Biochemist: The target is arsenate reductase from Fulvivirga.

Target sequence: MMVKDNEILFIYNPTSIKDREALAYANSLKHYKVKEYDVTKQVPTKRQLAELSEKLGVGIHSLVNHKSETYIEKYQHADLDRDDLLKAIVKSPSIIKTPIAEFKNTAEFVDSTYEFIKKDMKNK

Starting minibinder: MSREEEIREARRELRRLQREALRDFDRAMARLKEDYERALDGGGPTPEEEAELERQMEEIRRSVNRANREEDRILDRLRRLYA

Predicted structure:
């Protein structure tokens, strides 16, 4: 995923209230151009997921939201290795742990919308 | 109620919760954004206006947290039903 210096690629699931809250606040940021990536409409490739995990500094297993409905239904009892996890995410992108803010060289999970916004207000 | 019926009911409840919470969030967020823009048009938020905007943001956060807790309750029920 190509992200420029003044851009944030905001990777989210529109069925998640947390993700919608975070996206709304991200779109209020004045010094970044926010590009929306709806994981339910644009299926990430295995290469894209691997690059994202590298930017986040985590393994592929940390890209999975183990509380998601689809994970619970289909994968909670499976012992999936890295390649199988990549296949599962591509097949069921709703299991991706979202939201993720991706910058040119780094990425971070957005765990608290309030803290994300407070950081931006401070750094204006 | 059969297991399959309980799953269907829990899924319907989940979808309804998600839709309602999103509508409530969108309305509250639109109001917050309007108030913020009005303060900027007036020369920027005063300390009093900034405090009020922060209270509104915190209220939205608390409302979203409540919805997330309800969502978690339904998902936990689904986890048990799928076990």
């Amino acid at each position: 995923m190509m992200v420029k210096d003044n851009e944030i690629l905001f990777i989210y699931n529109p069925t998640s209230i947390k993700d919608r809250e975070a996206l709304a606040y991200a779109n209020s940021l004045k010094h970044y151009k926010v590009k929306e990536y709806d994981v339910t409409k644009q299926v990430p490739t295995k290469r894209q997921l691997a690059e994202l995990s590298e930017k986040l500094g985590v393994g592929i297993h940390s890209l999975v939201n183990h509380k998601s409905e689809t994970y619970i239904e289909k994968y909670q009892h499976a012992d999936l290795d890295r390649d199988d996890l990549l296949k599962a995410i591509v097949k069921s992108p709703s299991i991706i742990k979202t939201p993720i803010a991706e910058f040119k060289n780094t990425a971070e999970f957005v765990d608290s919308t309030y803290e994300f916004i407070k950081k931006d207000m401070k750094n204006k | 109620m059969s297991r399959e019926e309980e799953i269907r009911e829990a899924r319907r409840e989940l979808r309804r919760l998600q839709r309602e919470a999103l509508r409530d969030f969108d309305r509250a967020m639109a109001r917050l954004k309007e108030d913020y823009e009005r303060a900027l048009d007036g020369g920027g938020p005063t300390p009093e206006e900034e405090a009020e905007l922060e209270r509104q943001m915190e209220e939205i956060r608390r409302s979203v947290n409540r919805a997330n807790r309800e969502e978690d309750r339904i998902l936990d029920r689904l986890r048990r039903l799928y076990a």

Nothing here is measured experimentally; both the structures and the effects on binding are computed predictions.

Would R61H in the binder count as an affinity-maturing substitution?

Structural biologist: Yes, predicted affinity rises sharply. Arg61, in the binder's second helix, only grazes the target's Glu21 and Tyr114. Histidine hydrogen-bonds to Glu21 and rests against Tyr114, so its compact, polar ring seems to suit both neighbours. Elsewhere, contact with the target's Ile17 shifts from binder Ala21 to Phe25. This mutant becomes the best design so far.

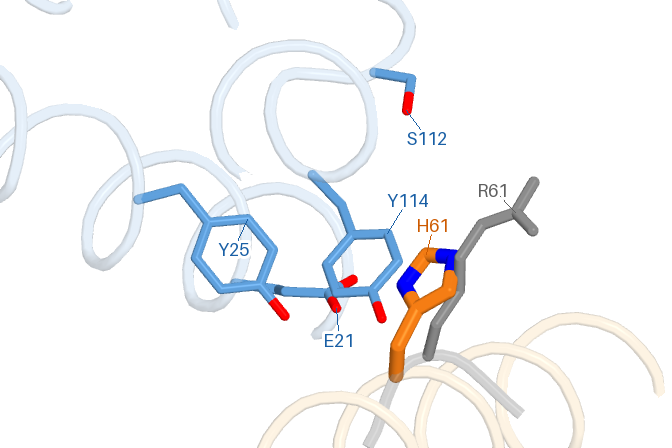
R61H near target Glu21 and Tyr114, with the old side chain gray, the new one orange and target residues blue. Each close-up shows one of several predicted models, with close polar atoms joined by dashes; only those that persist from model to model count as bonds in the text.

Biochemist: Where does V64S fall: stronger binder, weaker binder or no change?

Structural biologist: A much weaker binder in the prediction, so valine stays. Val64, in the second helix, nestles against the target's Ile17 and Glu21, while serine hardly reaches either. Binder Ala21 regains Ile17, but that apparently cannot replace the lost nonpolar packing.

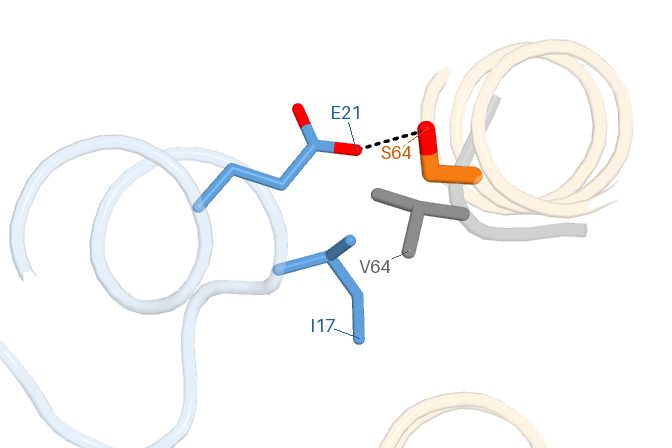
V64S with target Ile17 and Glu21.

Biochemist: What does M29V do to binding?

Structural biologist: Predicted binding weakens, and methionine is retained. Met29 extends from the first helix to the target's Ala24. Valine makes no lasting contact with the target, probably because it is too short.

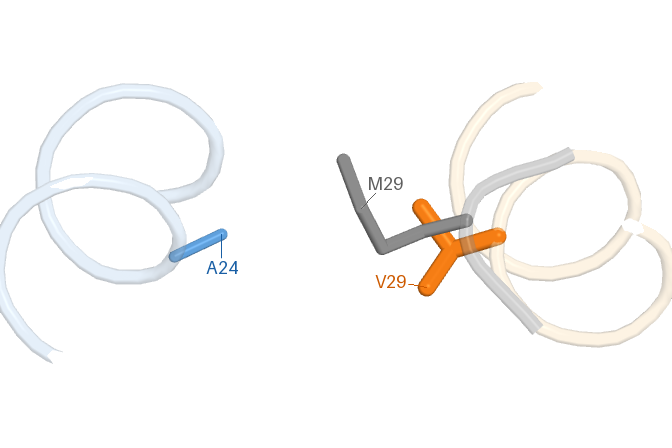
M29V with target Ala24.

Biochemist: Would F25L strengthen the binder's grip?

Structural biologist: Yes, the modelled grip tightens. Phe25, in the first helix, lies against the target's Ile17, Arg20 and Glu21; leucine keeps only Arg20 and Glu21. But other binder residues gain contacts: Ala21 with target Ile17, Met29 with Tyr25, and Leu75 with Ile72. The smaller side chain may let the surfaces settle together. The best design so far now carries R61H and F25L.

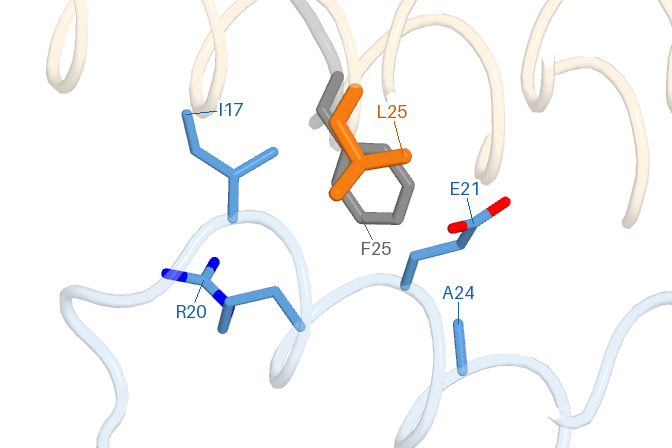
F25L with target Ile17, Arg20, Glu21 and Ala24.

Biochemist: Does Q18R mature affinity?

Structural biologist: No, predicted affinity stays about flat. Gln18, in the first helix, just brushes the target's Thr15 and Ile17. Arginine forms a salt bridge with target Glu69, and binder Arg11 adds packing there, but binder Arg15 loses its own bridge to that glutamate. It looks like an exchange of partners with no net benefit, and Gln18 stays.

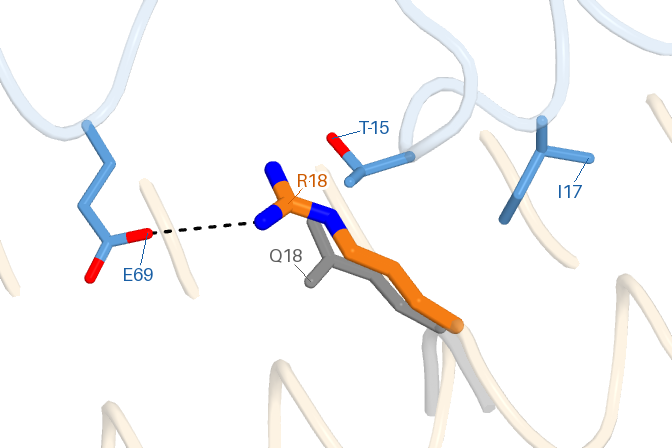
Q18R with target Thr15, Ile17 and Glu69.

Biochemist: Is L22Q stronger, weaker or unchanged?

Structural biologist: Far weaker, as computed, so it is dropped. Leu22, in the first helix, covers the target's Thr15, Ile17 and Arg20. Glutamine still touches Arg20 and hydrogen-bonds to the backbone of Thr15, but loses Ile17. That bond seems poor compensation for hydrophobic packing, since a polar group must shed water to make it.

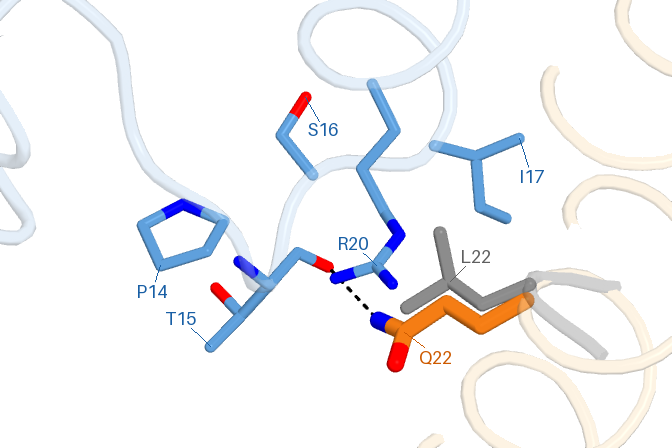
L22Q with target Thr15, Ile17 and Arg20.

Biochemist: What consequence does P45M have?

Structural biologist: Essentially none is predicted. Pro45 sits in the binder's loop and only skims the target's Lys124, and methionine finds no stable partner. Binder Met57 picks up target Tyr25 without evident benefit. The position appears peripheral, and proline remains.

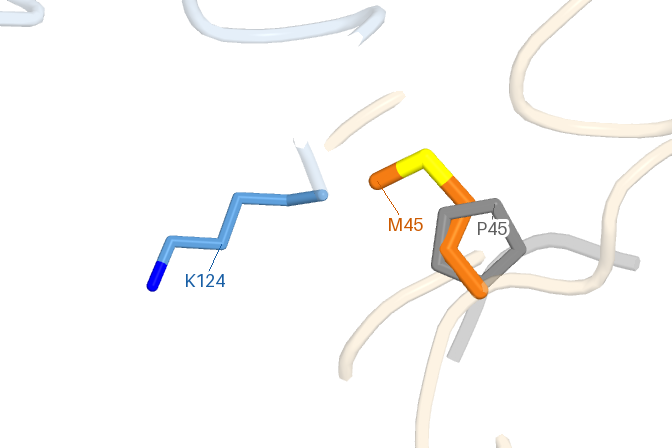
P45M with target Lys124.

Biochemist: Would V64N give a firmer hold?

Structural biologist: No, the predicted hold loosens, and the substitution is left behind. Asparagine keeps valine's contacts with the target's Ile17 and Glu21 and even hydrogen-bonds to Glu21. It does less harm than serine, perhaps because it fills more space, but both suggest that a polar group is unwelcome beside Ile17.

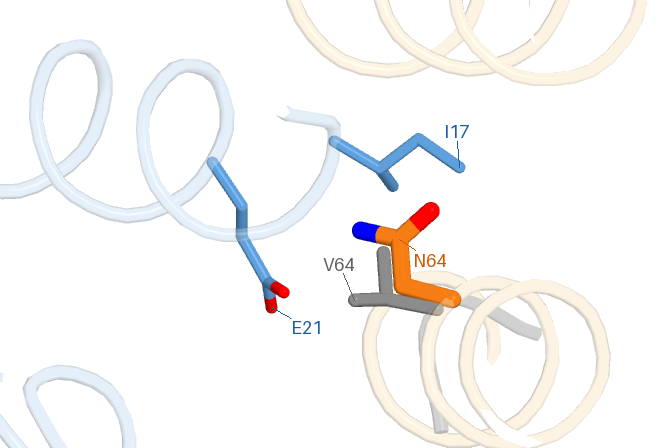
V64N with target Ile17 and Glu21.

Biochemist: Is Y82V an affinity-maturing change?

Structural biologist: No, computed affinity barely moves. Tyr82, at the end of the second helix, leans on the target's Ile72 and Glu73; valine keeps only Ile72. Binder Leu78 picks up Glu73 and Met57 reaches target Tyr25, while binder Arg11 loses its salt bridge to Glu69. The gains and losses may cancel. Tyrosine stays, though its ring seems dispensable.

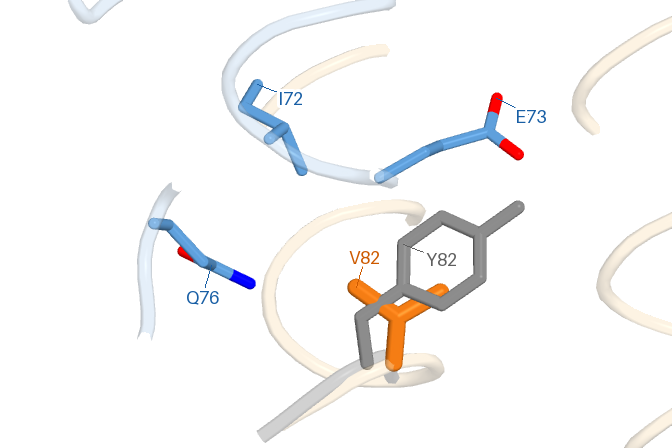
Y82V with target Ile72, Glu73 and Gln76.

Biochemist: Which bin does L75W belong in: stronger, weaker or no change?

Structural biologist: Weaker, by a wide predicted margin. Leu75, in the second helix, fits against the target's Glu69 and Ile72. Tryptophan loses Ile72, and binder Leu14 comes away from Glu69, suggesting that the bulky ring disturbs the local fit. Binder Tyr82 gains a hydrogen bond to Glu69 and Glu58 touches target Tyr114, but the mutant is still set aside.

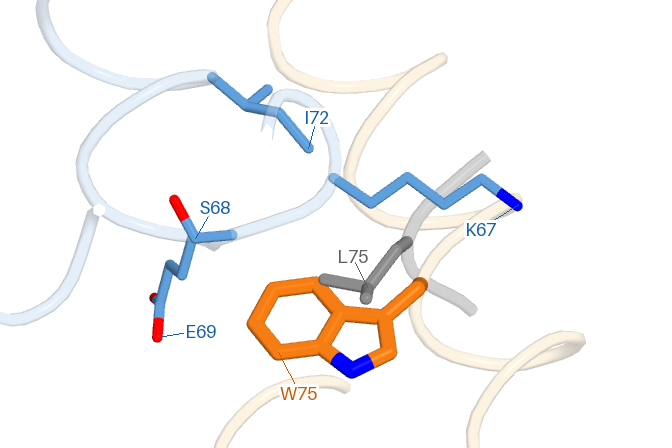
L75W with target Glu69 and Ile72.

Biochemist: And how does L75F affect binding?

Structural biologist: Modelled binding weakens, though less than with tryptophan. Phenylalanine likewise keeps target Glu69, gives up Ile72 and costs binder Leu14 its contact with Glu69. Binder Arg11 gains packing against Glu69, and Met57 against target Tyr25. Both rings seem to fit worse than the branched leucine, which is kept.

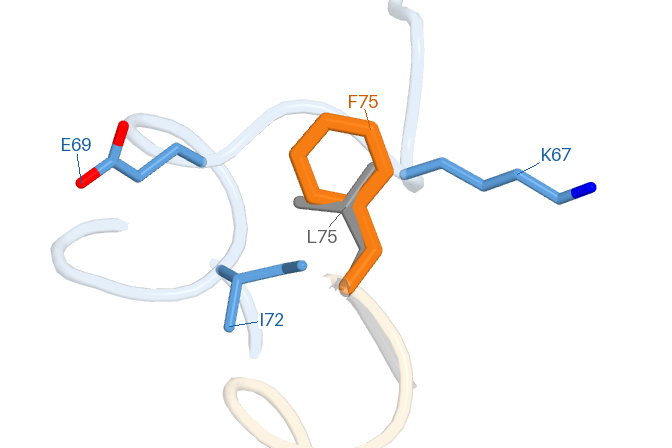
L75F with target Lys67, Glu69 and Ile72.

Biochemist: Would H61Q tighten the grip?

Structural biologist: No, the predicted grip is much weaker. Glutamine still touches the target's Tyr114 but lacks histidine's hydrogen bond to Glu21. Binder Met57 also loses target Tyr114, Ile117 and Met121, while gaining Tyr25, and binder Tyr36 forms a hydrogen bond to target Lys30. Histidine stays; it may both anchor Glu21 and help seat this stretch of helix.

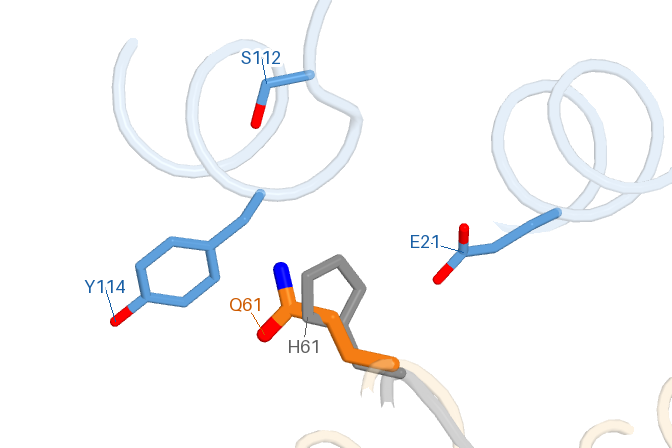
H61Q with target Glu21, Ser112 and Tyr114.

Biochemist: Does V64W mature affinity?

Structural biologist: No, predicted affinity falls steeply, and valine remains. Valine fits against the target's Ile17 and Glu21, but with tryptophan the model gives no reliable placement, so I cannot describe its contacts. Crowding is plausible, but only a guess.

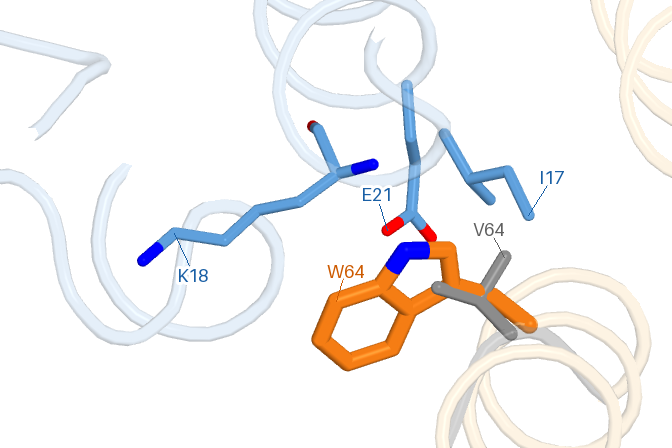
V64W with target Ile17, Lys18 and Glu21.

Biochemist: How would you sort A21F: stronger, weaker or the same?

Structural biologist: Weaker, according to the prediction. Binder Ala21, in the first helix, touches the target's Ile17, and so does phenylalanine. The contacts do not explain the decline, though the larger side chain gains no new partner. Alanine is kept.

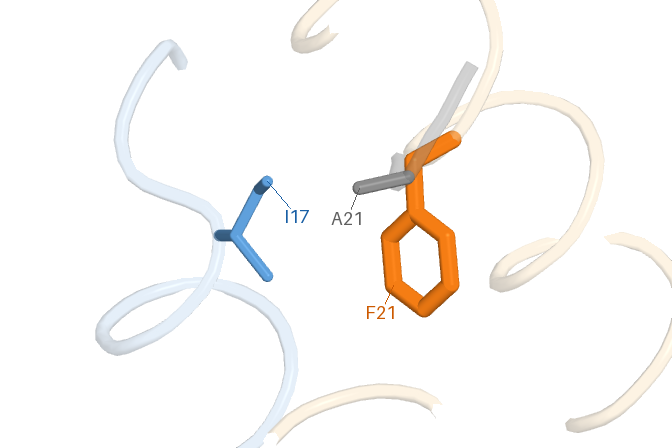
A21F with target Ile17.

Biochemist: What follows for binding from D26Y?

Structural biologist: Binding is expected to become much weaker, so aspartate stays. Asp26, in the first helix, forms a salt bridge with the target's Arg20. Tyrosine lies against that arginine and hydrogen-bonds to it, but offers no negative charge, which probably matters. Binder Arg11 also loses its bridge to target Glu73, while binder Met57 and Glu58 gain contacts with Tyr25 and Tyr114, respectively.

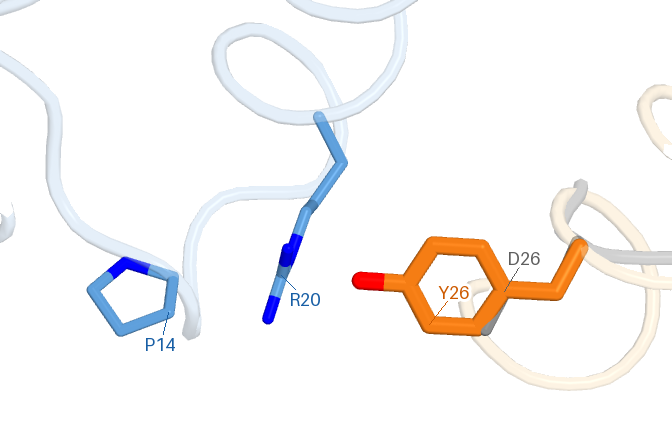
D26Y with target Pro14 and Arg20.

Biochemist: Would D26W improve the binder's hold?

Structural biologist: No, the computed hold weakens, and this mutant is not kept. Tryptophan gives up the salt bridge to target Arg20 and makes no persistent contact in its place. Both aromatic substitutions point to the value of the charge, although the contacts at this position do not explain why tyrosine fares worse.

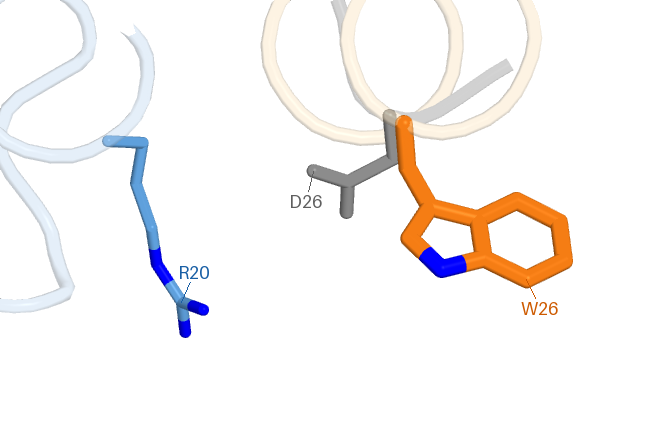
D26W with target Arg20.

Biochemist: Which design comes out best overall?

Structural biologist: The one carrying R61H and F25L. It is predicted to bind far better than the starting design, and its interface is modelled with confidence.

Final sequence: MSREEEIREARRELRRLQREALRDLDRAMARLKEDYERALDGGGPTPEEEAELERQMEEIHRSVNRANREEDRILDRLRRLYA

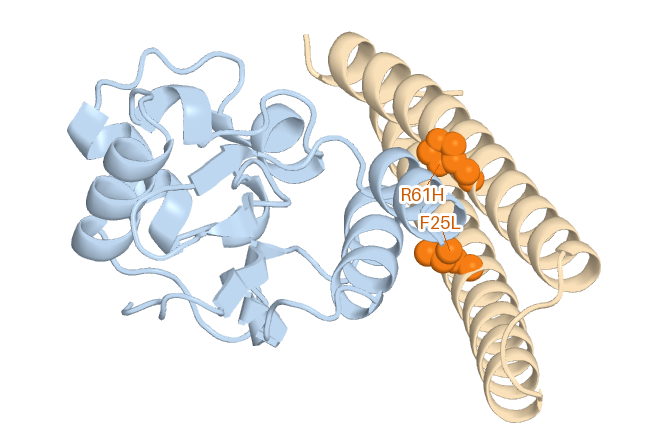
The whole final complex, with the target pale blue, the binder pale orange and the side chains that differ from the start as orange spheres.

Biochemist: So what does this target want from a binder?

Structural biologist: Around the target's Ile17, Arg20 and Glu21, the predictions favor modestly sized nonpolar side chains: binder Ala21, Leu22, Leu25 and Val64. They favor histidine at 61, bonding to target Glu21 while touching Tyr114, and a negative charge at 26, facing Arg20. Position 29 seems to need methionine's reach toward target Ala24 and Tyr25, and position 75 prefers leucine against Glu69 and Ile72.

Other contacts support the model but are untested by substitution. Binder Arg11 and Arg15 pair with the target's acidic Glu69 and Glu73 patch, Glu54 and Glu58 pair with Lys122 and Lys118, and Met57 lies against Tyr114, Ile117 and Met121. Binder positions 18, 45 and 82 tolerate the substitutions tried, without predicted gain.

The predictions argue against aromatic rings at binder positions 21, 26, 64 and 75, and against polar replacements at 22 and 64, even ones that add a hydrogen bond. They favor side chains that fit closely while preserving their neighbours' contacts.